Student: How does the starting design, an 80-residue minibinder, sit on its target, a Rieske 2Fe-2S domain-containing protein from an Actinomycetes bacterium?

Target: MQKTFIAKIEAIESGQRFLAKFSGIEIVVFGHKGQIFAYENRCLHQGGPVGEGMILGRVVSVLDSEKRLVREEFSESEDQLICPWHGWAYSLQTGECAGLRGVYLKKFEIVNEKGSVYVQSQS

Starting design: NEEKKRLKEEFLRLYIEFQRLQDKFFDELRKILDEDDDEDGDGGDADERIKRFERLLEEYREEFQKMYKELEEMYRRIKN

In silico complex, binder last:
């Protein structure tokens, strides 16, 4: 099984993002809220470096009992990775493009072997 | 502190506008894609749809880039 070493888990947990080549594909590996993610570093539009984008929660509306807007706030559970070129947003958990249902960034599997983090292809 | 609080509130407001711009863009994009799926034999050929897609992107490109840069700058100041 092909796998590629990325970094020690401590470096990923510190917030550093890592670029690597895996089977000729540039990927980005990073941590967020205790989880590690690996995606192709290529936005679905024109190939922008999505891995350089901000990670932000989707904005949600807080309503009162009469459904009037009280405030807007960042979701605590629906984080998105936002490509810096044209602002395309992708679900951090699934890679799904927010504006195009069923369209996804290519996701890679993470393996942690005693604190050494590797990427491998999904089976 | 107070300056970071104010910056975070401004960041949220600008990001809401950014998200609304994304929604508008993708509403228009989906119309282009749906015409491709639903149009029979009228010759709405791939070249014309590609051109419409490219014009749509160019129409929104400058505003997206401007707003993203502003958001990124504010984000950096908040993190510092």
């Amino acid at each position: 099984m092909q796998k590629t070493f990325i970094a020690k888990i401590e470096a990923i947990e510190s917030g550093q993002r890592f670029l690597a080549k895996f089977s000729g594909i540039e990927i980005v590996v990073f941590g967020h809220k205790g989880q590690i993610f690996a995606y192709e570093n290529r936005c679905l539009h024109q190939g922008g470096p999505v891995g350089e984008g901000m990670i932000l929660g989707r904005v949600v509306s807080v309503l009162d009992s009469e459904k009037r807007l009280v405030r807007e706030e960042f979701s605590e559970s629906e984080d998105q990775l936002i490509c810096p070129w044209h602002g395309w947003a992708y679900s951090l958990q699934t890679g799904e493009c927010a504006g195009l249902r069923g369209v996804y960034l290519k996701k890679f599997e993470i393996v942690n072997e005693k604190g050494s983090v590797y990427v491998q292809s999904q089976s | 502190n107070e300056e970071k609080k104010r910056l975070k509130e401004e960041f949220l407001r600008l990001y809401i506008e950014f998200q609304r711009l994304q929604d508008k863009f993708f509403d228009e994009l989906r119309k282009i894609l749906d015409e491709d799926d639903d149009e029979d034999g009228d010759g709405g050929d791939a070249d014309e749809r590609i051109k419409r897609f490219e014009r749509l992107l160019e129409e929104y490109r400058e505003e997206f880039q401007k707003m993203y840069k502003e958001l990124e700058e504010m984000y950096r100041r908040i993190k510092n």

Tutor: All structures and outcomes here are computed predictions, with nothing measured in an assay. The binder lays two helices against the target. On the first, Phe11, Leu12, Tyr15 and Ile16 cover a largely hydrophobic strand surface around target Leu56, Val59 and Phe74, while Phe25, Phe26 and Leu29 gather at target Trp88. The second helix meets target loop residues His45, Met54 and His86.

Student: The first round is Leu57Arg/Arg61Ser, on the second helix. Leu57 rests against target His45, and Arg61 against target His86. What happens?

Tutor: The pair is predicted to strengthen binding and is carried forward. Arg57 touches target His45 and Gln46, Ser61 hydrogen-bonds to target His86, and binder Tyr68 gains a bond to the backbone of target Ile82. These polar loops may welcome polar partners, though neither edit can be credited alone.

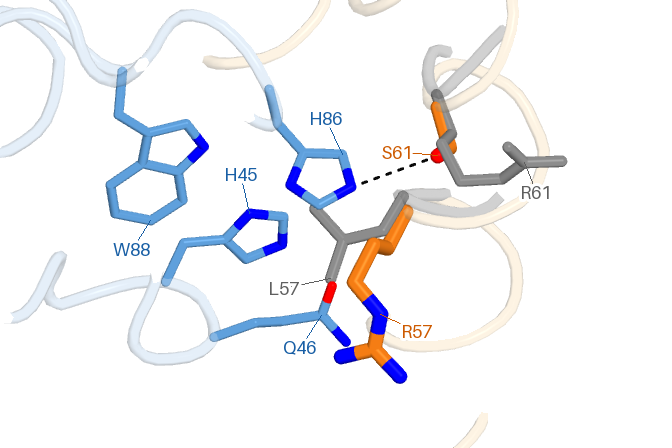
Leu57Arg/Arg61Ser near target His45, Gln46 and His86, with old side chains gray, new ones orange and target residues blue. The close-ups each come from a single predicted structure, whose polar contacts are dashed; only those that persist from model to model count as bonds in the text.

Student: Building on that, what about Gln22Val/Asp42Leu/Lys66Arg? Gln22 hydrogen-bonds to the backbone of target Gly87; the others have no steady target contact.

Tutor: This is a poorer predicted binder than the best design so far. Val22 touches target Gly87, but its side chain cannot hydrogen-bond. Leu42 and Arg66 stay off the interface, making that lost bond the likeliest cause.

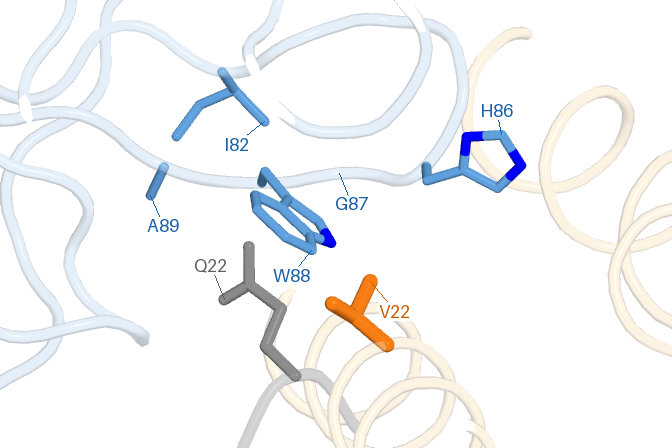
Gln22Val beside target His86, Gly87 and Trp88.

Student: And Gln22Val/Arg30Ile/Tyr75Leu? Besides Gln22's bond, Arg30 bonds to the backbone of target Gly99, and Tyr75 covers target Met54 and Leu56.

Tutor: These edits are predicted to weaken binding. Both backbone bonds disappear, and Leu75 reaches only target Met54. Shorter, nonpolar side chains probably give up both reach and hydrogen bonding.

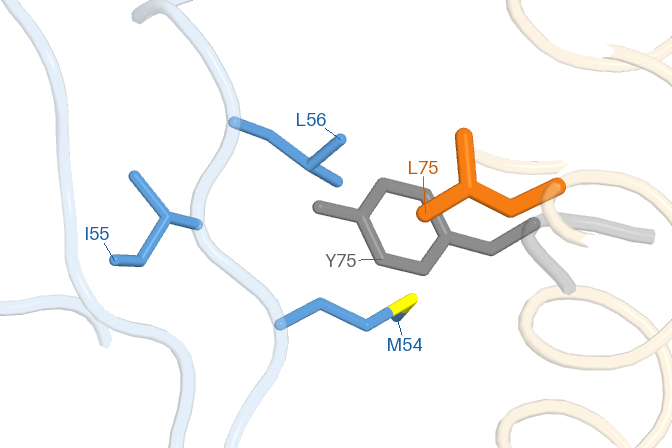
Tyr75Leu near target Met54, Ile55 and Leu56.

Student: How does Gln19Arg/Phe25Tyr/Phe64Tyr fare? Gln19 touches target Val59 and bonds to its backbone, Phe25 lies on target Trp88, and Phe64 on target His86.

Tutor: Predicted binding is about the same, so the edits are not kept. Arg19 bonds to the backbone of target Gly87 instead. Both tyrosines retain their ring contacts, and Tyr25 adds a bond to target His45, but binder Phe53 and Arg57 lose that histidine. Gains and losses may cancel.

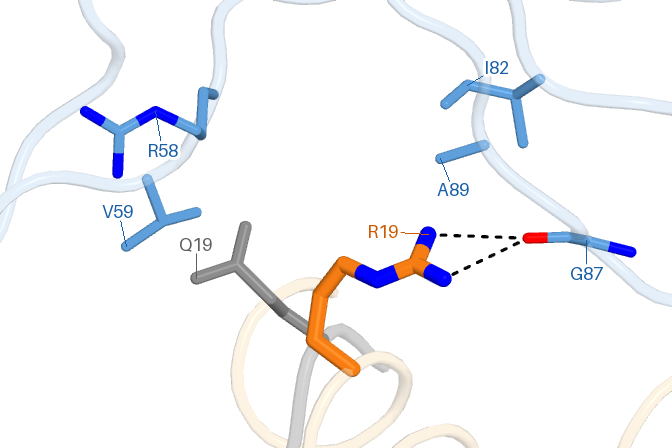
Gln19Arg among target Val59, Ile82 and Gly87.

Student: Next is Gln19Tyr/Phe53Val/Ser61Leu. Gln19 bonds to target Val59, Phe53 touches target His45, and Ser61 bonds to target His86.

Tutor: The result is a far poorer predicted binder, with no reliable placement on the target and so no contacts to interpret. Disturbing both hydrogen bonds while shrinking a ring may be too much at once.

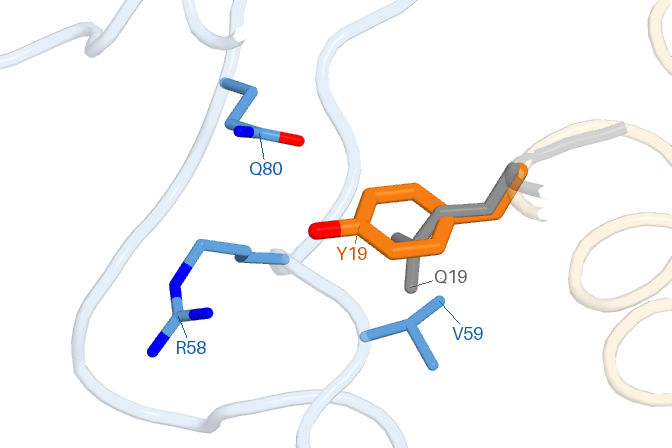
Gln19Tyr with target Arg58, Val59 and Gln80.

Student: What of Leu12Tyr/Phe18Leu/Leu29Trp, all on the first helix? Leu12 meets target Glu73 and Phe74, Phe18 meets target Ile82 and Gly87, and Leu29 meets target Trp88 and Leu100.

Tutor: The trio is predicted to weaken binding greatly, and the binder's position again becomes uncertain. Resizing side chains along the helix could spoil its fit, but no culprit can be singled out.

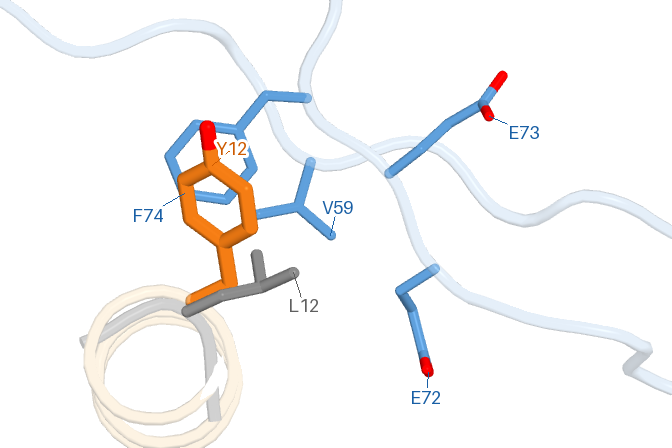
Leu12Tyr with target Val59, Glu73 and Phe74.

Student: Suppose the edits are Phe18Tyr/Gln19His, where Phe18 lies against target Ile82 and Gly87 and Gln19 holds target Val59?

Tutor: That makes a much poorer predicted binder. Tyr18 bonds to the backbone of target Gly87 but leaves Ile82, His19 finds no steady partner, and binder Tyr68 loses its bond to target Ile82. The new hydroxyl bond seems insufficient compensation.

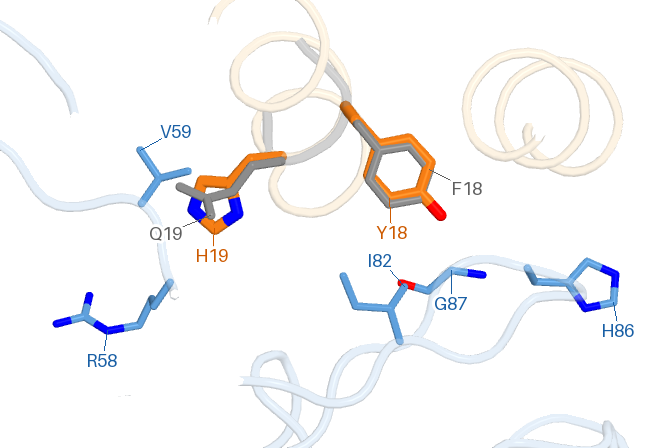
Phe18Tyr/Gln19His near target Val59, Ile82 and Gly87.

Student: What about Phe11Trp/Glu72Asn? Phe11 sits on target Leu56 and Phe74, and the binder's Glu72 only grazes target Met54.

Tutor: Predicted binding hardly changes, and neither edit is kept. Trp11 has the same partners, and Asn72 settles against target Met54. Binder Asp23 gains a salt bridge to target Arg58, while binder Leu12, Tyr15 and Tyr75 lose some packing. Position 11 apparently has room for a larger ring.

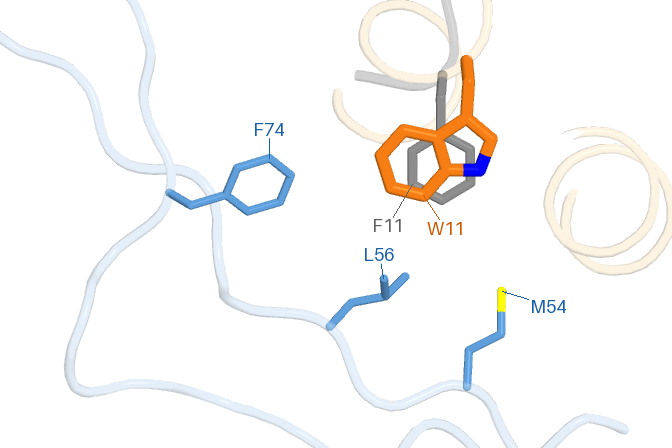
Phe11Trp beside target Met54, Leu56 and Phe74.

Student: And Gln22Asn/Phe26Leu? Gln22 bonds to target Gly87, while Phe26 nestles among target Trp88, Cys97, Gly99 and Leu100.

Tutor: This pair is predicted to weaken binding. Asn22 merely brushes target His86 and Trp88, and Leu26 retains only target Gly99. Asparagine keeps the amide but may be too short, and leucine lacks the broad aromatic face.

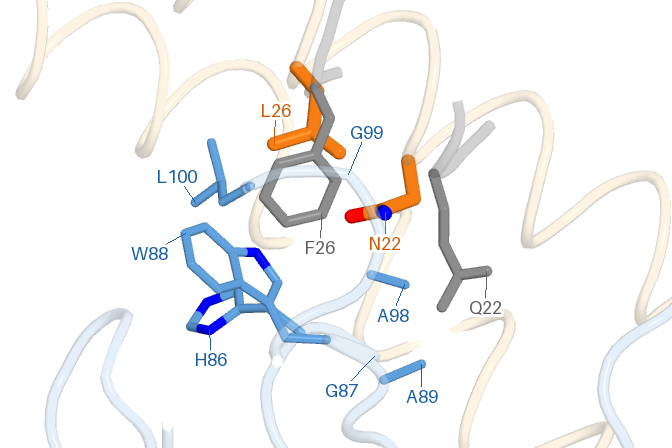
Gln22Asn/Phe26Leu near target Gly87, Trp88, Gly99 and Leu100.

Student: What does Phe26Tyr/Tyr75Arg do? Phe26 occupies that site by target Trp88, and Tyr75 lies over target Met54 and Leu56.

Tutor: It gives a far poorer predicted binder. Tyr26 keeps target Trp88 and Gly99 and bonds to the backbone of Ala89, but leaves Cys97 and Leu100. Arg75 trades its packing for a backbone bond to target Ile55. Both sites may value hydrophobic coverage over new hydrogen bonds.

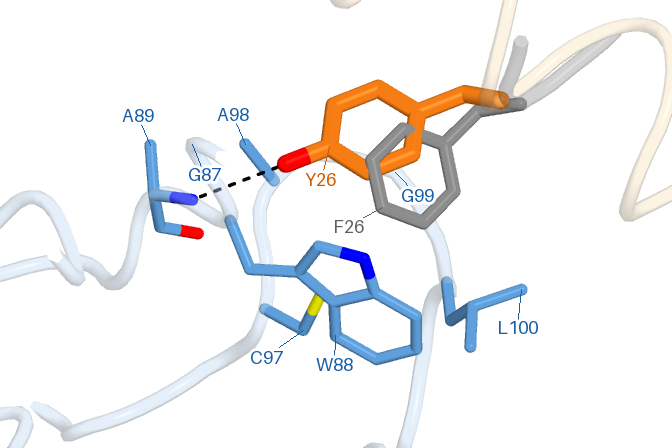
Phe26Tyr among target Trp88, Ala89, Gly99 and Leu100.

Student: How about Gln19Met/Phe26Tyr, changing the residues at target Val59 and Trp88?

Tutor: Together they are predicted to weaken binding. Met19 touches target Val59 without the hydrogen bond, and Tyr26 keeps only target Trp88. The added hydroxyl may prevent the ring from seating as phenylalanine does.

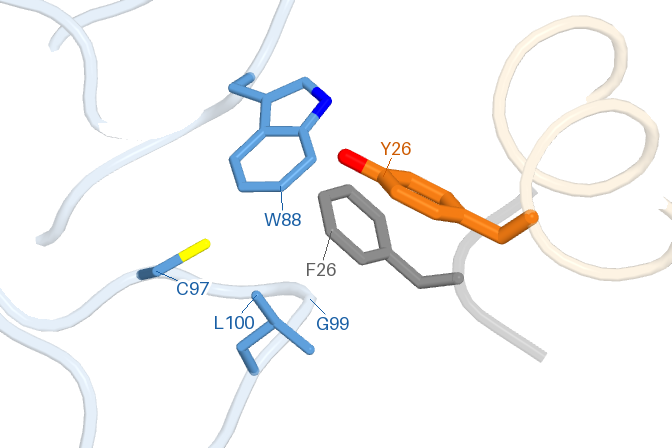
Phe26Tyr with target Trp88, Cys97, Gly99 and Leu100.

Student: Then comes Phe26Tyr/Leu33Tyr/Phe53Met. Phe26 is by target Trp88, Leu33 skims target Leu100, and Phe53 rests on target His45.

Tutor: This is a much poorer predicted binder. Tyr26 bonds to the backbone of target Ala89 and touches Gly99 but loses Trp88, while Tyr33 and Met53 make no lasting contact. Every Tyr26 variant has lost target Cys97 and Leu100 at that position, suggesting a poor fit, though other edits always accompany it.

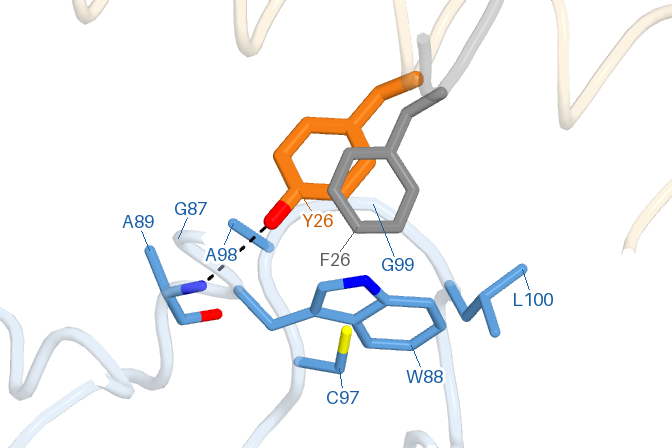
Phe26Tyr near target Trp88, Ala89 and Gly99.

Student: What happens with Arg30Lys/Arg57Tyr/Phe64Tyr? Arg30 bonds to target Gly99, Arg57 touches target His45 and Gln46, and Phe64 touches target His86.

Tutor: They are predicted to weaken binding sharply. Tyr57 keeps its partners and adds a bond to target His86, where Tyr64 also stays. However, Lys30 scarcely reaches target Gly99, and binder Gln19 and Tyr68 each lose a backbone bond. Those losses may outweigh the gain.

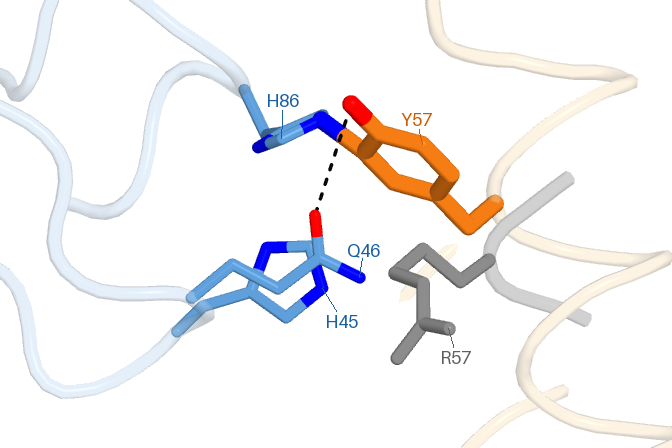
Arg57Tyr beside target His45, Gln46 and His86.

Student: And Leu12Lys/Tyr68Trp? Leu12 contacts target Glu73 and Phe74. Tyr68 bonds to the backbones of target Met54 and Ile82 and also touches Cys83 and Pro84.

Tutor: They leave predicted binding roughly level and are set aside. Lys12 keeps target Phe74 and bonds to the backbone of target Glu72. Trp68 keeps much of the packing and bonds to the backbone of target Pro84. An aromatic hydrogen-bond donor seems to suit position 68 in either form.

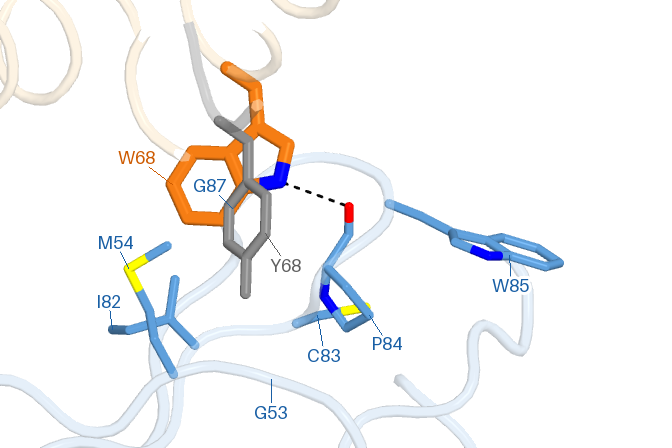
Tyr68Trp among target Met54, Ile82 and Pro84.

Student: What about Ile16Ser/Arg30Lys/Arg57Tyr? Ile16 lies against target Val59 and Glu72, Arg30 holds target Gly99, and Arg57 meets target His45 and Gln46.

Tutor: The combination is a poorer predicted binder. Ser16 bonds to target Glu72 but gives up Val59. Tyr57 again bonds to target His86, and Lys30 again loses the bond to target Gly99. Lysine's charge may not replace arginine's reach, although the edits cannot be separated.

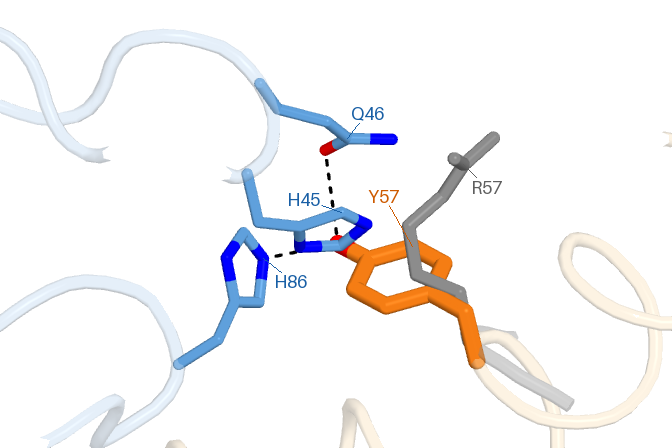
Arg57Tyr with target His45, Gln46 and His86.

Student: How does Ile16Val/Gln19Arg/Leu33Glu fare? Ile16 touches target Val59 and Glu72, Gln19 bonds to target Val59, and Leu33 only skims target Leu100.

Tutor: This set is predicted to strengthen binding greatly and becomes the best design so far. Val16 keeps both partners, Arg19 bonds to the backbone of target Gly87, and Glu33 makes no steady contact. Binder Gln22 shifts its bond to the backbone of target His86, binder Gln65 also bonds to that histidine, and binder Phe11 reaches target Met54. This rearranged network may explain the gain, but Arg19 brought no net benefit with other edits earlier, so it cannot take sole credit.

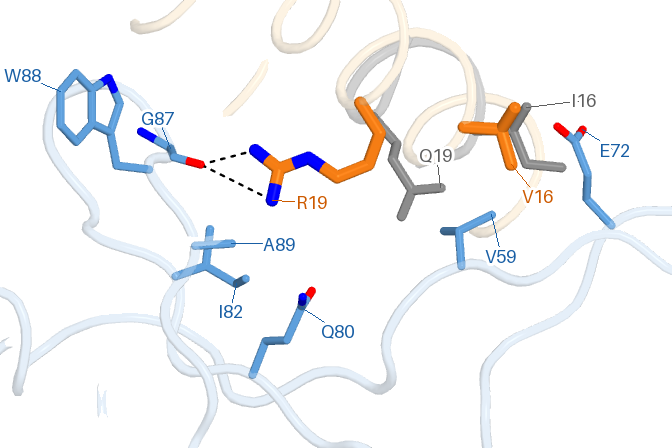
Ile16Val/Gln19Arg near target Val59, Glu72 and Gly87.

Student: From there, what does Phe26Leu/Phe64Trp/Gln65Glu do? Phe26 touches target Trp88, Gly99 and Leu100, while Phe64 and Gln65 meet target His86.

Tutor: It yields a far poorer predicted binder. Trp64 touches target His86 and Gly87, but Leu26 only grazes target Trp88 and Glu65 loses contact. Binder Phe25 also leaves target Trp88. Losing aromatic packing there, along with Gln65's hydrogen bond, probably does the damage.

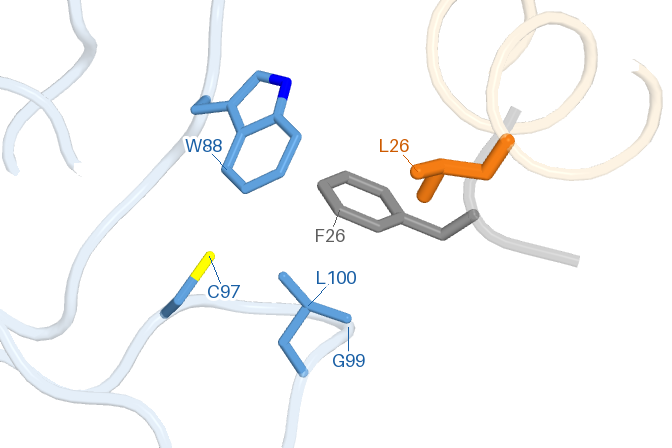
Phe26Leu beside target Trp88, Gly99 and Leu100.

Student: Which design is best overall?

Tutor: The one carrying Ile16Val/Gln19Arg/Leu33Glu/Leu57Arg/Arg61Ser. It is a far better predicted binder than the start, with a confidently modelled interface that includes a salt bridge from binder Arg20 to target Glu72.

Final design: NEEKKRLKEEFLRLYVEFRRLQDKFFDELRKIEDEDDDEDGDGGDADERIKRFERLREEYSEEFQKMYKELEEMYRRIKN

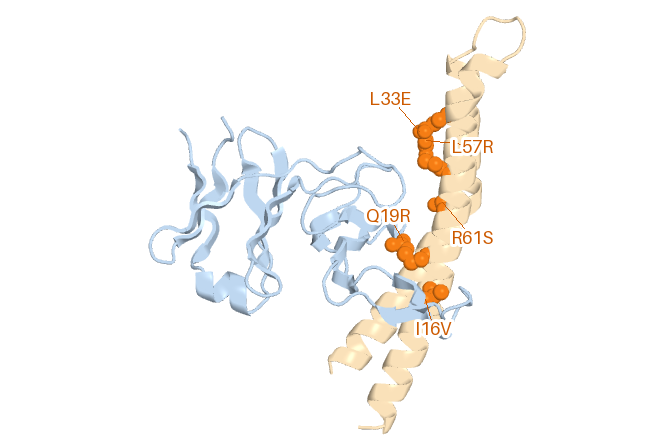
The final complex, with the target pale blue, the binder pale orange and side chains that differ from the start as orange spheres.

Student: So what does this target want from a binder?

Tutor: The predictions favor hydrophobic coverage combined with well-placed hydrogen bonds. Binder Phe11, Tyr15, Val16 and Tyr75 cover the surface around target Met54, Leu56, Val59 and Phe74. Binder Phe18 lies on target Gly87, and Phe25 and Phe26 on target Trp88. Position 68 suits an aromatic that can donate a hydrogen bond.

Long polar side chains, binder Arg19, Gln22 and Arg30, reach the backbone at target Gly87, His86 and Gly99. Binder Arg57 meets target His45 and Gln46, while Ser61, Phe64 and Gln65 surround target His86.

Because edits always come in groups, individual preferences are inferences. Still, the predictions argue against replacing Phe26 with leucine or tyrosine, shortening Gln22 or Arg30, and giving up the ring at position 75. They also discourage buying a new hydrogen bond at the cost of established hydrophobic packing.